# A helical minibinder for a DUF3320 domain-containing protein

The starting design is a 68-residue minibinder that lays two helices against a largely helical site on a DUF3320 domain-containing protein from Mycobacteriaceae. All structures and binding outcomes here are predictions from modeled complexes, not measurements.

Target sequence: MIGSISVLDEIHTSYNRAHVVKIVESIIDAEGPVHRDRLAKLVAGAFSLGKVSESRKRAIQQVVPAEYSRADDREFYWPNGVHPGTWRTVRTSNRGEGRPIGEISLVEIGNAMRVAAEQTGGSAVDDLKREAMNLLGMTRMGSAVTLRLDQALERALAVGVLRQQPSGIFVVGSA

Starting design: MSPEELDDAIFEQIREFFKKYARDRDEGVYKEFIKVLAKFLEDPRAAHKEFEALRRRVRRRRRRRRRR

The binder's first helix runs along target K22, S26, I27, D29 and A30, with salt bridges at K22 and D29. Its second helix covers a mostly nonpolar patch that includes target I27, L42, A46 and F47, and makes polar contacts with target E31 and R38. The connecting loop reaches target T92 and S93.

Each design is compared with the incumbent, the best design up to that point. Residues belong to the binder unless marked as the target's.

Design 1. F18->Y/E42->A alters a first-helix ring resting on target S26, I27 and A30, and a second-helix glutamate that grazes target I2 and V7. Predicted affinity is lower than the incumbent's. Y18 keeps the packing and adds a hydrogen bond to target E31, A42 meets target I2, and the binder shifts. The added contacts do not explain the loss, and the starting design stays.

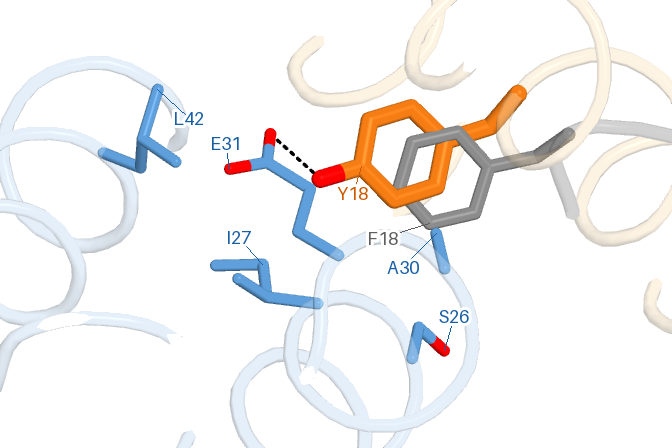
F18->Y near target S26, I27, A30 and E31, with the old side chain gray, the new one orange and target residues blue. Throughout, dashed lines are the polar contacts of just the one model drawn; the description keeps to bonds found in a majority of the models.

Design 2. In F11->M/R25->K, the first-helix phenylalanine lies against target K22, while the loop arginine touches target T92 and S93 and hydrogen-bonds to the T92 backbone. I'd call the pair neutral for predicted binding. Neither new residue keeps a steady contact, and R15 leaves target S26, suggesting that these contacts contribute little here. The pair is not adopted.

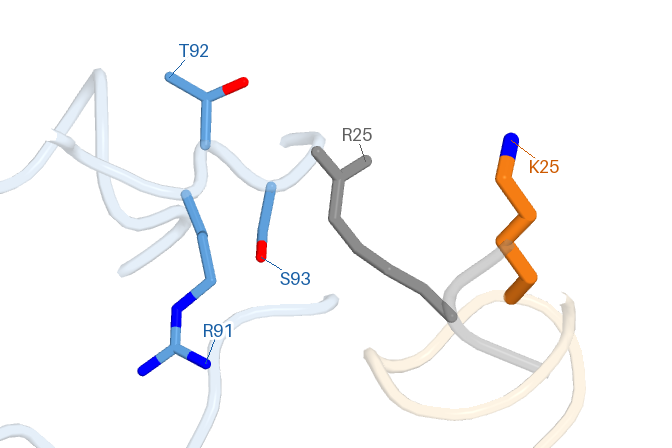
R25->K beside target R91, T92 and S93.

Design 3. Here K31->Q/A46->K is examined: K31, on the second helix, leans on target L42, and A46, on the third, has no lasting contact. Modeled binding is essentially unaffected. Q31 still meets target L42 and K46 finds no partner, so that packing probably needs the side chain's carbon stem more than its charge. The incumbent stands.

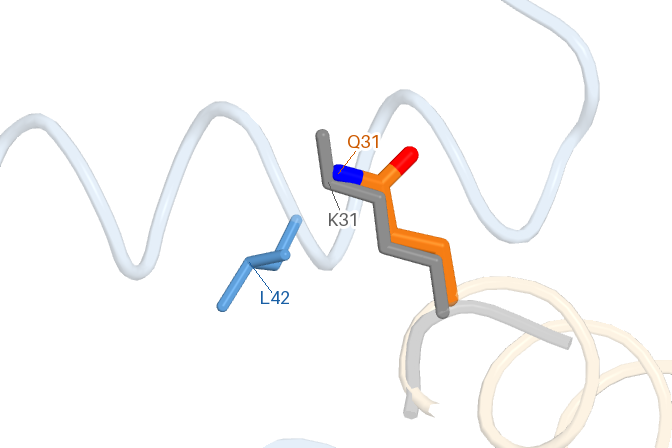
K31->Q next to target L42.

Design 4. F11->Y/A38->Q/L41->I changes the ring on target K22 and two second-helix residues, A38 against target A46 and F47 and L41 against target H19. The replacements render the binder less sticky toward the target in the model. Y11 hydrogen-bonds to target S26, Q38 adds target I23, and I41 adds target K22 and I23. A polar amide on a nonpolar patch may cost more than these contacts return, though its effect is not isolated. None is kept.

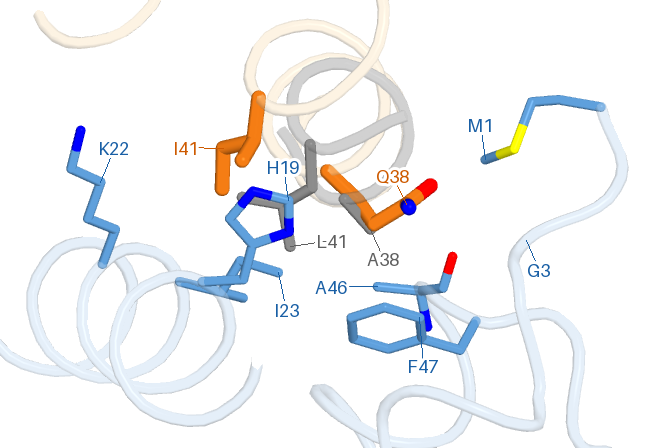
A38->Q and L41->I among target H19, K22, I23, A46 and F47.

Design 5. Mutant F18->Y/D43->Q changes the ring on target S26, I27 and A30 along with a loop aspartate that makes no steady contact. Predicted binding is preserved, and the incumbent remains. Y18 packs as before, this time without bonding to target E31, and Q43 stays free. Tyrosine thus seems tolerable, which casts suspicion on E42->A in design 1.

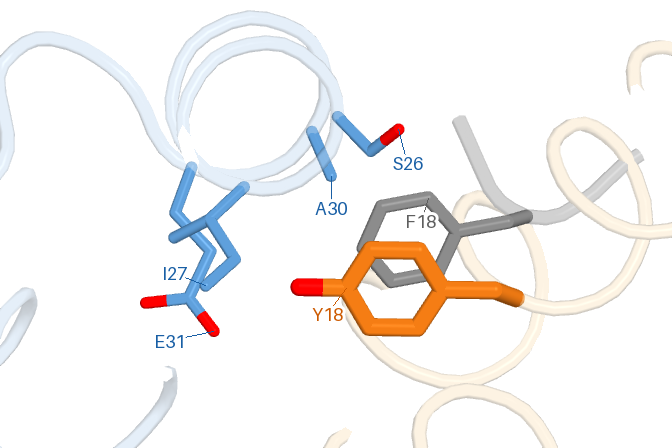
F18->Y with target S26, I27, A30 and E31.

Design 6. K35->S/A38->Y/D43->M replaces a second-helix lysine on target A46, the alanine on target A46 and F47, and the free loop aspartate. Afterward, the binder is predicted to hold the target far more loosely than the incumbent does. No reliable pose emerges, so new contacts cannot be read. A tyrosine may not fit where a methyl group sat, and the design is dropped.

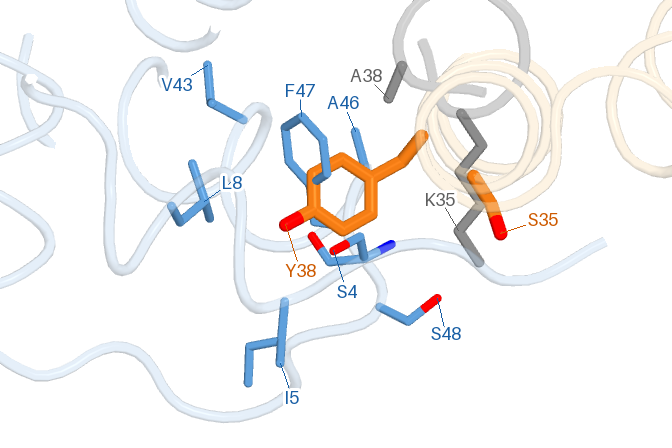
A38->Y and K35->S laid onto the incumbent's pose, near target V43, A46, F47 and S48.

Design 7. Variant I34->L/E42->Q alters a second-helix residue nestled among target I27, L42 and A46, and the glutamate skimming target I2 and V7. Its predicted affinity is higher, and it becomes the incumbent. L34 keeps the same partners and Q42 has no steady one, but A38 now reaches target I23, and L41 reaches target K22 and I23. Moving the side-chain branch away from the backbone may seat the helix better, although losing the charge at 42 could also contribute.

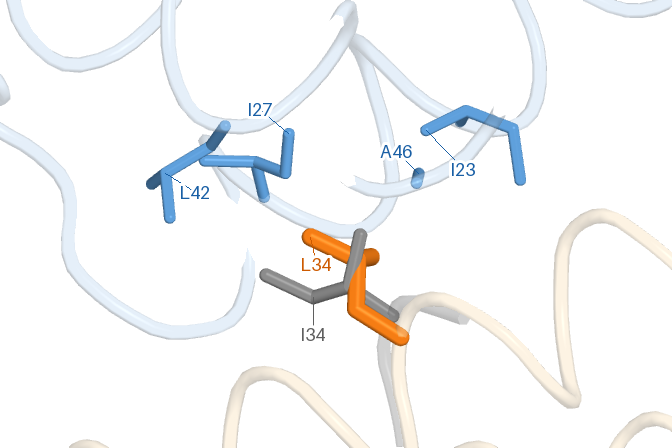
I34->L amid target I23, I27, L42 and A46.

Design 8. E27->L/Y30->F/Q42->L acts on the second helix, where E27 forms a salt bridge with target R38, Y30 hydrogen-bonds to target E31 while lying on it and target L42, and Q42 is free. I'd call this a heavy loser for predicted binding. L27 hardly reaches target R38, F30 keeps only the packing, and L42 touches target V7. Two charged target groups lose polar partners, a plausible cause. The incumbent is unchanged.

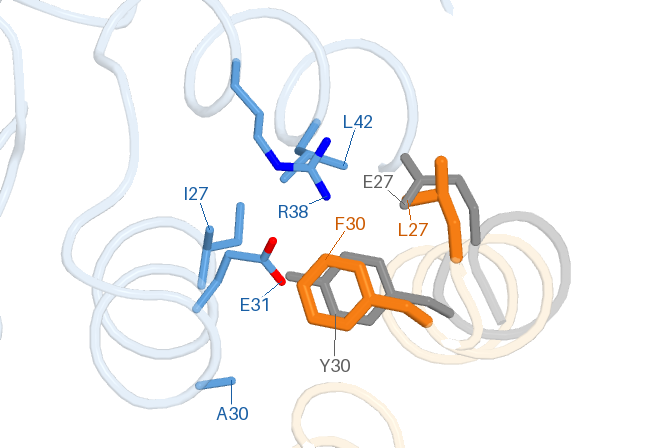
Y30->F and E27->L facing target E31, R38 and L42.

Design 9. Next comes F18->N/R25->K/L41->S. F18 covers target S26, I27 and A30, R25 hydrogen-bonds to target T92 and S93, and L41 spans target H19, K22 and I23. Computed binding is greatly diminished, and the design is set aside. N18 makes only glancing contact, K25 has no steady partner, S41 retains just target H19, and A38 leaves target I23. Since R25->K was tolerated in design 2, lost nonpolar packing is the likelier cause.

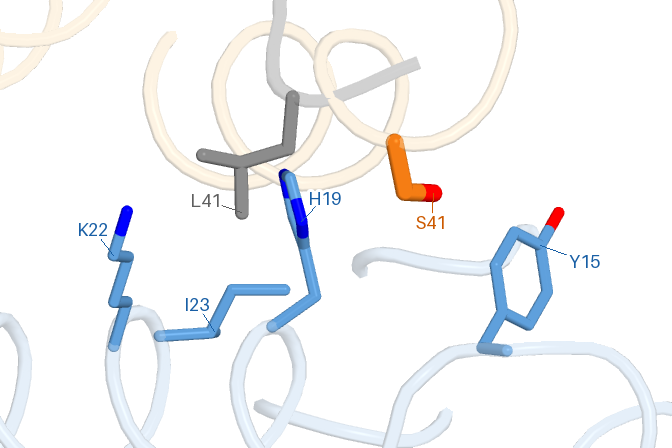
L41->S opposite target Y15, H19, K22 and I23.

Design 10. K35->Y/A38->Y puts rings in place of the lysine on target G45 and A46 and the alanine on target I23, A46 and F47. This makes the modeled binder much less sticky. Y35 has no lasting contact, and Y38 keeps target A46 and F47 but loses I23. As in design 6, bulk at 38 may prevent a close approach. Neither replacement is retained.

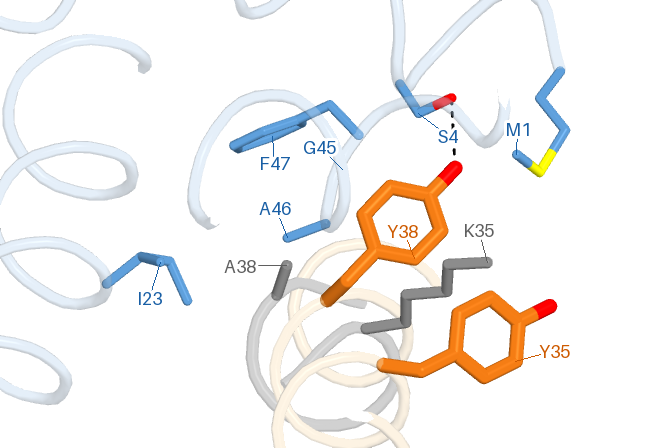
A38->Y and K35->Y by target I23, G45, A46 and F47.

Design 11. Mutant E27->Q/K31->R/K35->R changes the salt-bridge partner of target R38 and the lysines lying on target L42 and on target G45 and A46. Predicted binding is enhanced, and all three replacements pass into the new incumbent. Q27 hydrogen-bonds to target R38, R31 rests on target L42 despite the like charge of R38 nearby, and R35 brushes target A46 and S48. In the loop, R23 gains target R91 and T92, and R25 gains target E97. These loop contacts may help, and target R38 appears to accept a neutral polar partner.

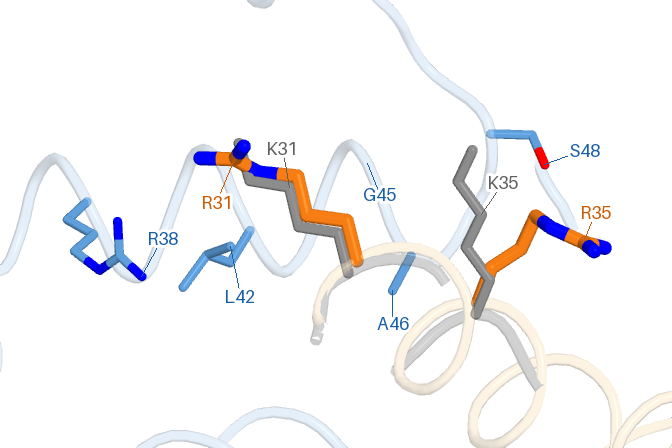
K35->R and K31->R along target R38, L42, G45, A46 and S48.

Design 12. Y30->W/R35->T/A38->V replaces the tyrosine bonded to target E31, the arginine brushing target A46 and S48, and the alanine on target I23, A46 and F47. The binder's predicted hold becomes far looser than the incumbent's. W30 packs without the hydrogen bond, T35 loses touch, V38 keeps the same partners, and the newly gained loop contacts vanish. The missing hydroxyl and extra bulk at 38 are both plausible causes. The design goes no further.

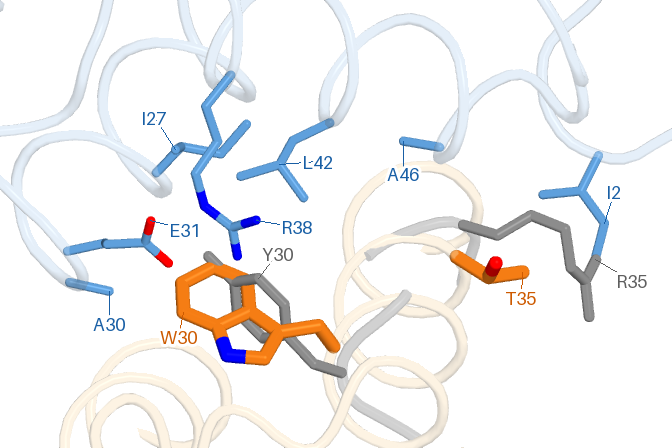
Y30->W and R35->T near target E31, R38, L42 and A46.

Design 13. Variant R31->K/R35->K/Q42->E restores three starting residues. In the incumbent, R31 lies on target L42, R35 skims target A46 and S48, and Q42 lightly touches target G3, V7, Y15 and H19. Predicted affinity is lower. The lysines resume their former packing and E42 grazes target V7 and H19, while R23 loses target R91 and T92. At least one of the displaced residues seems useful, and all three stay.

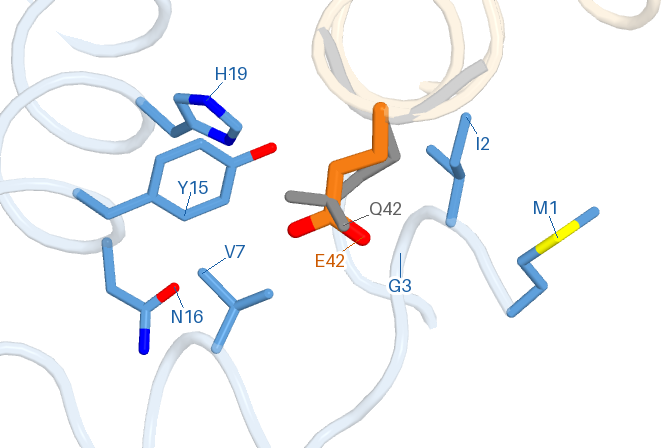
Q42->E near target G3, V7, Y15 and H19.

Design 14. R15->Q/R35->V/A38->F changes a first-helix arginine that lies on target S26 and forms a salt bridge with target D29, the arginine near target A46, and the alanine on target I23, A46 and F47. I'd rate it a large loss in predicted binding. Q15 hydrogen-bonds to target S26 and the target K22 backbone, V35 meets target A46, and F38 adds target V43 as the pose shifts. The ring may displace the helix, and the lost salt bridge may add to the cost. The incumbent holds.

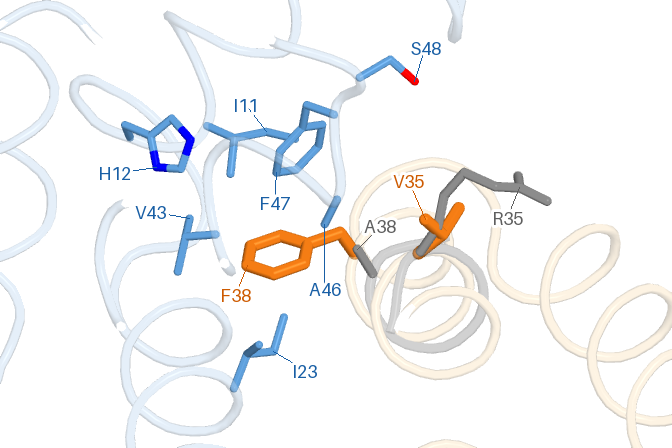
A38->F and R35->V around target I23, V43, A46 and F47.

Design 15. Here F17->E/Y30->F/R31->Y is examined. F17, on the first helix, has no steady target contact, Y30 bonds to target E31, and R31 rests on target L42. Modeled binding is sharply diminished, so nothing carries forward. F30 packs without the hydrogen bond, and neither E17 nor Y31 engages the target. The hydroxyl is again a suspect, although a charge at 17 might also disturb the binder's own fold.

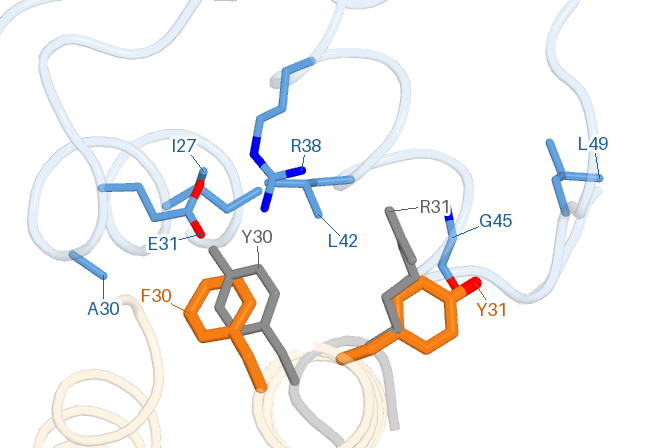
Y30->F and R31->Y beside target E31, R38 and L42.

Design 16. E12->Q/F18->A/D43->A neutralizes two acids without steady target contacts, in the first helix and a loop, and trims the ring now resting on target S26 and A30. The changes render the binder stickier in the model, making this the incumbent. None of the new residues contacts the target steadily. F11 regains target K22, R25 bonds to target S93 and Y30 reaches target A30, while A22 and R23 lose contacts. The ring is evidently dispensable here, but the contacts do not clearly explain the gain.

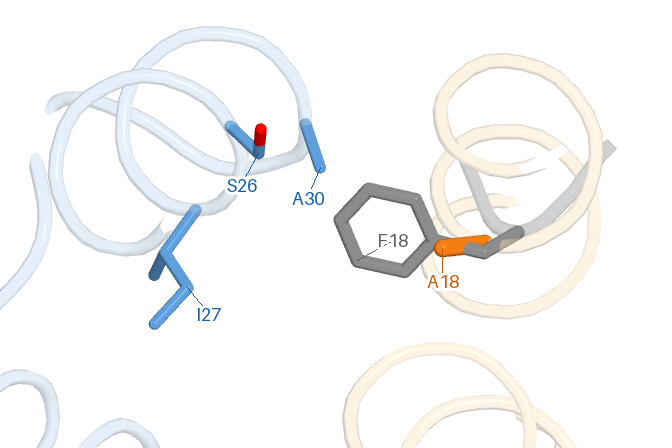
F18->A opposite target S26, I27 and A30.

Design 17. Mutant R25->Q/Y30->E/L41->M changes the arginine bonded to target S93, the tyrosine on target A30, E31 and L42, and the leucine on target H19, K22 and I23. Predicted binding is severely diminished, and the incumbent stays. The model yields no dependable arrangement. A glutamate at 30 would forfeit the ring's packing and could repel target E31, though the other replacements may share the blame.

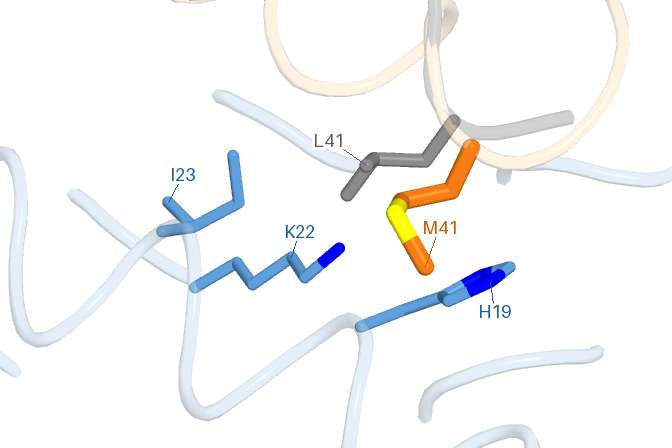
L41->M laid onto the incumbent's pose, with target H19, K22 and I23.

Design 18. I14->A/R35->K/Q42->K alters a first-helix isoleucine with no steady target contact, the arginine skimming target G45, A46 and S48, and the glutamine skimming target V7, Y15 and H19. The binder is expected to hold on more loosely than the incumbent. K35 meets target A46 and K42 meets target I2, but the pose shifts, and Y30 loses target L42 and its hydrogen bond to target E31. Shrinking I14 may weaken the packing between the binder's helices. The replacements are discarded.

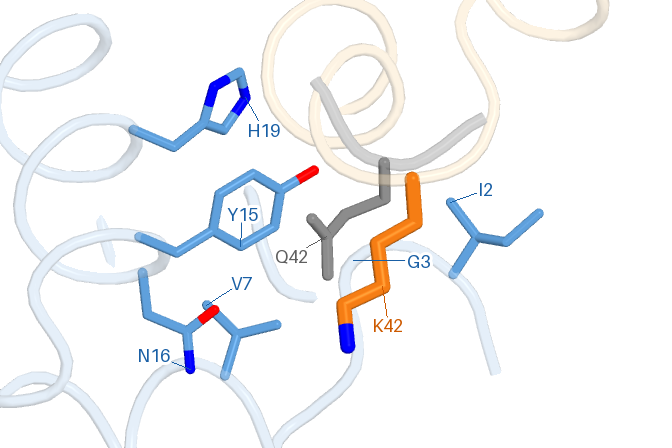
Q42->K near target I2, V7, Y15 and H19.

The best overall is design 16, which carries E12->Q/F18->A/E27->Q/K31->R/I34->L/K35->R/E42->Q/D43->A. It is predicted to bind far better than the starting design, with a confidently modeled interface.

Final design: MSPEELDDAIFQQIREFAKKYARDRDQGVYREFLRVLAKFLQAPRAAHKEFEALRRRVRRRRRRRRRR

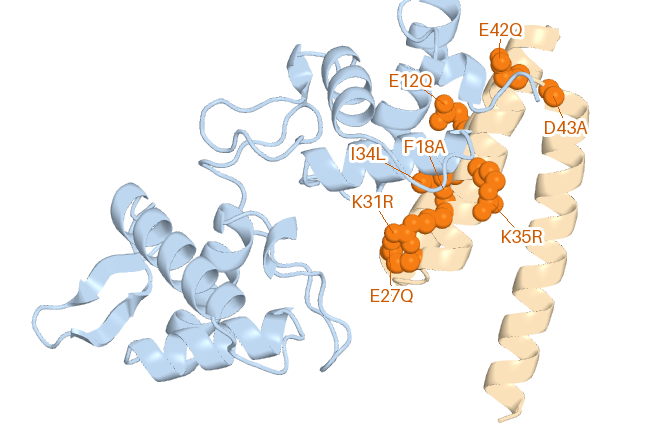
The final complex, with the target pale blue, the binder pale orange and side chains that differ from the start as orange spheres.

Because replacements always come in groups, the lessons for single positions are inferences. The predictions favor a closely seated second helix with an aliphatic face: L34 on target I27 and L42, L37 on target I23, a small A38 against target I23, A46 and F47, and L41 across target H19, K22 and I23. Beside this face they favor tyrosine at 30, whose ring packs while its hydroxyl bonds to target E31, and a polar residue at 27 for target R38. Arginines at 31 and 35 and a neutral glutamine at 42 are favored as a set.

On the first helix, the best model pairs R15 and K19 with target D29, while position 18 needs no ring. The contacts of F11 with target K22 and R25 with target S93 appear less essential. The predictions argue against enlarging A38, replacing Y30 or shortening L41, since every design that does so fares worse, even where it adds contacts.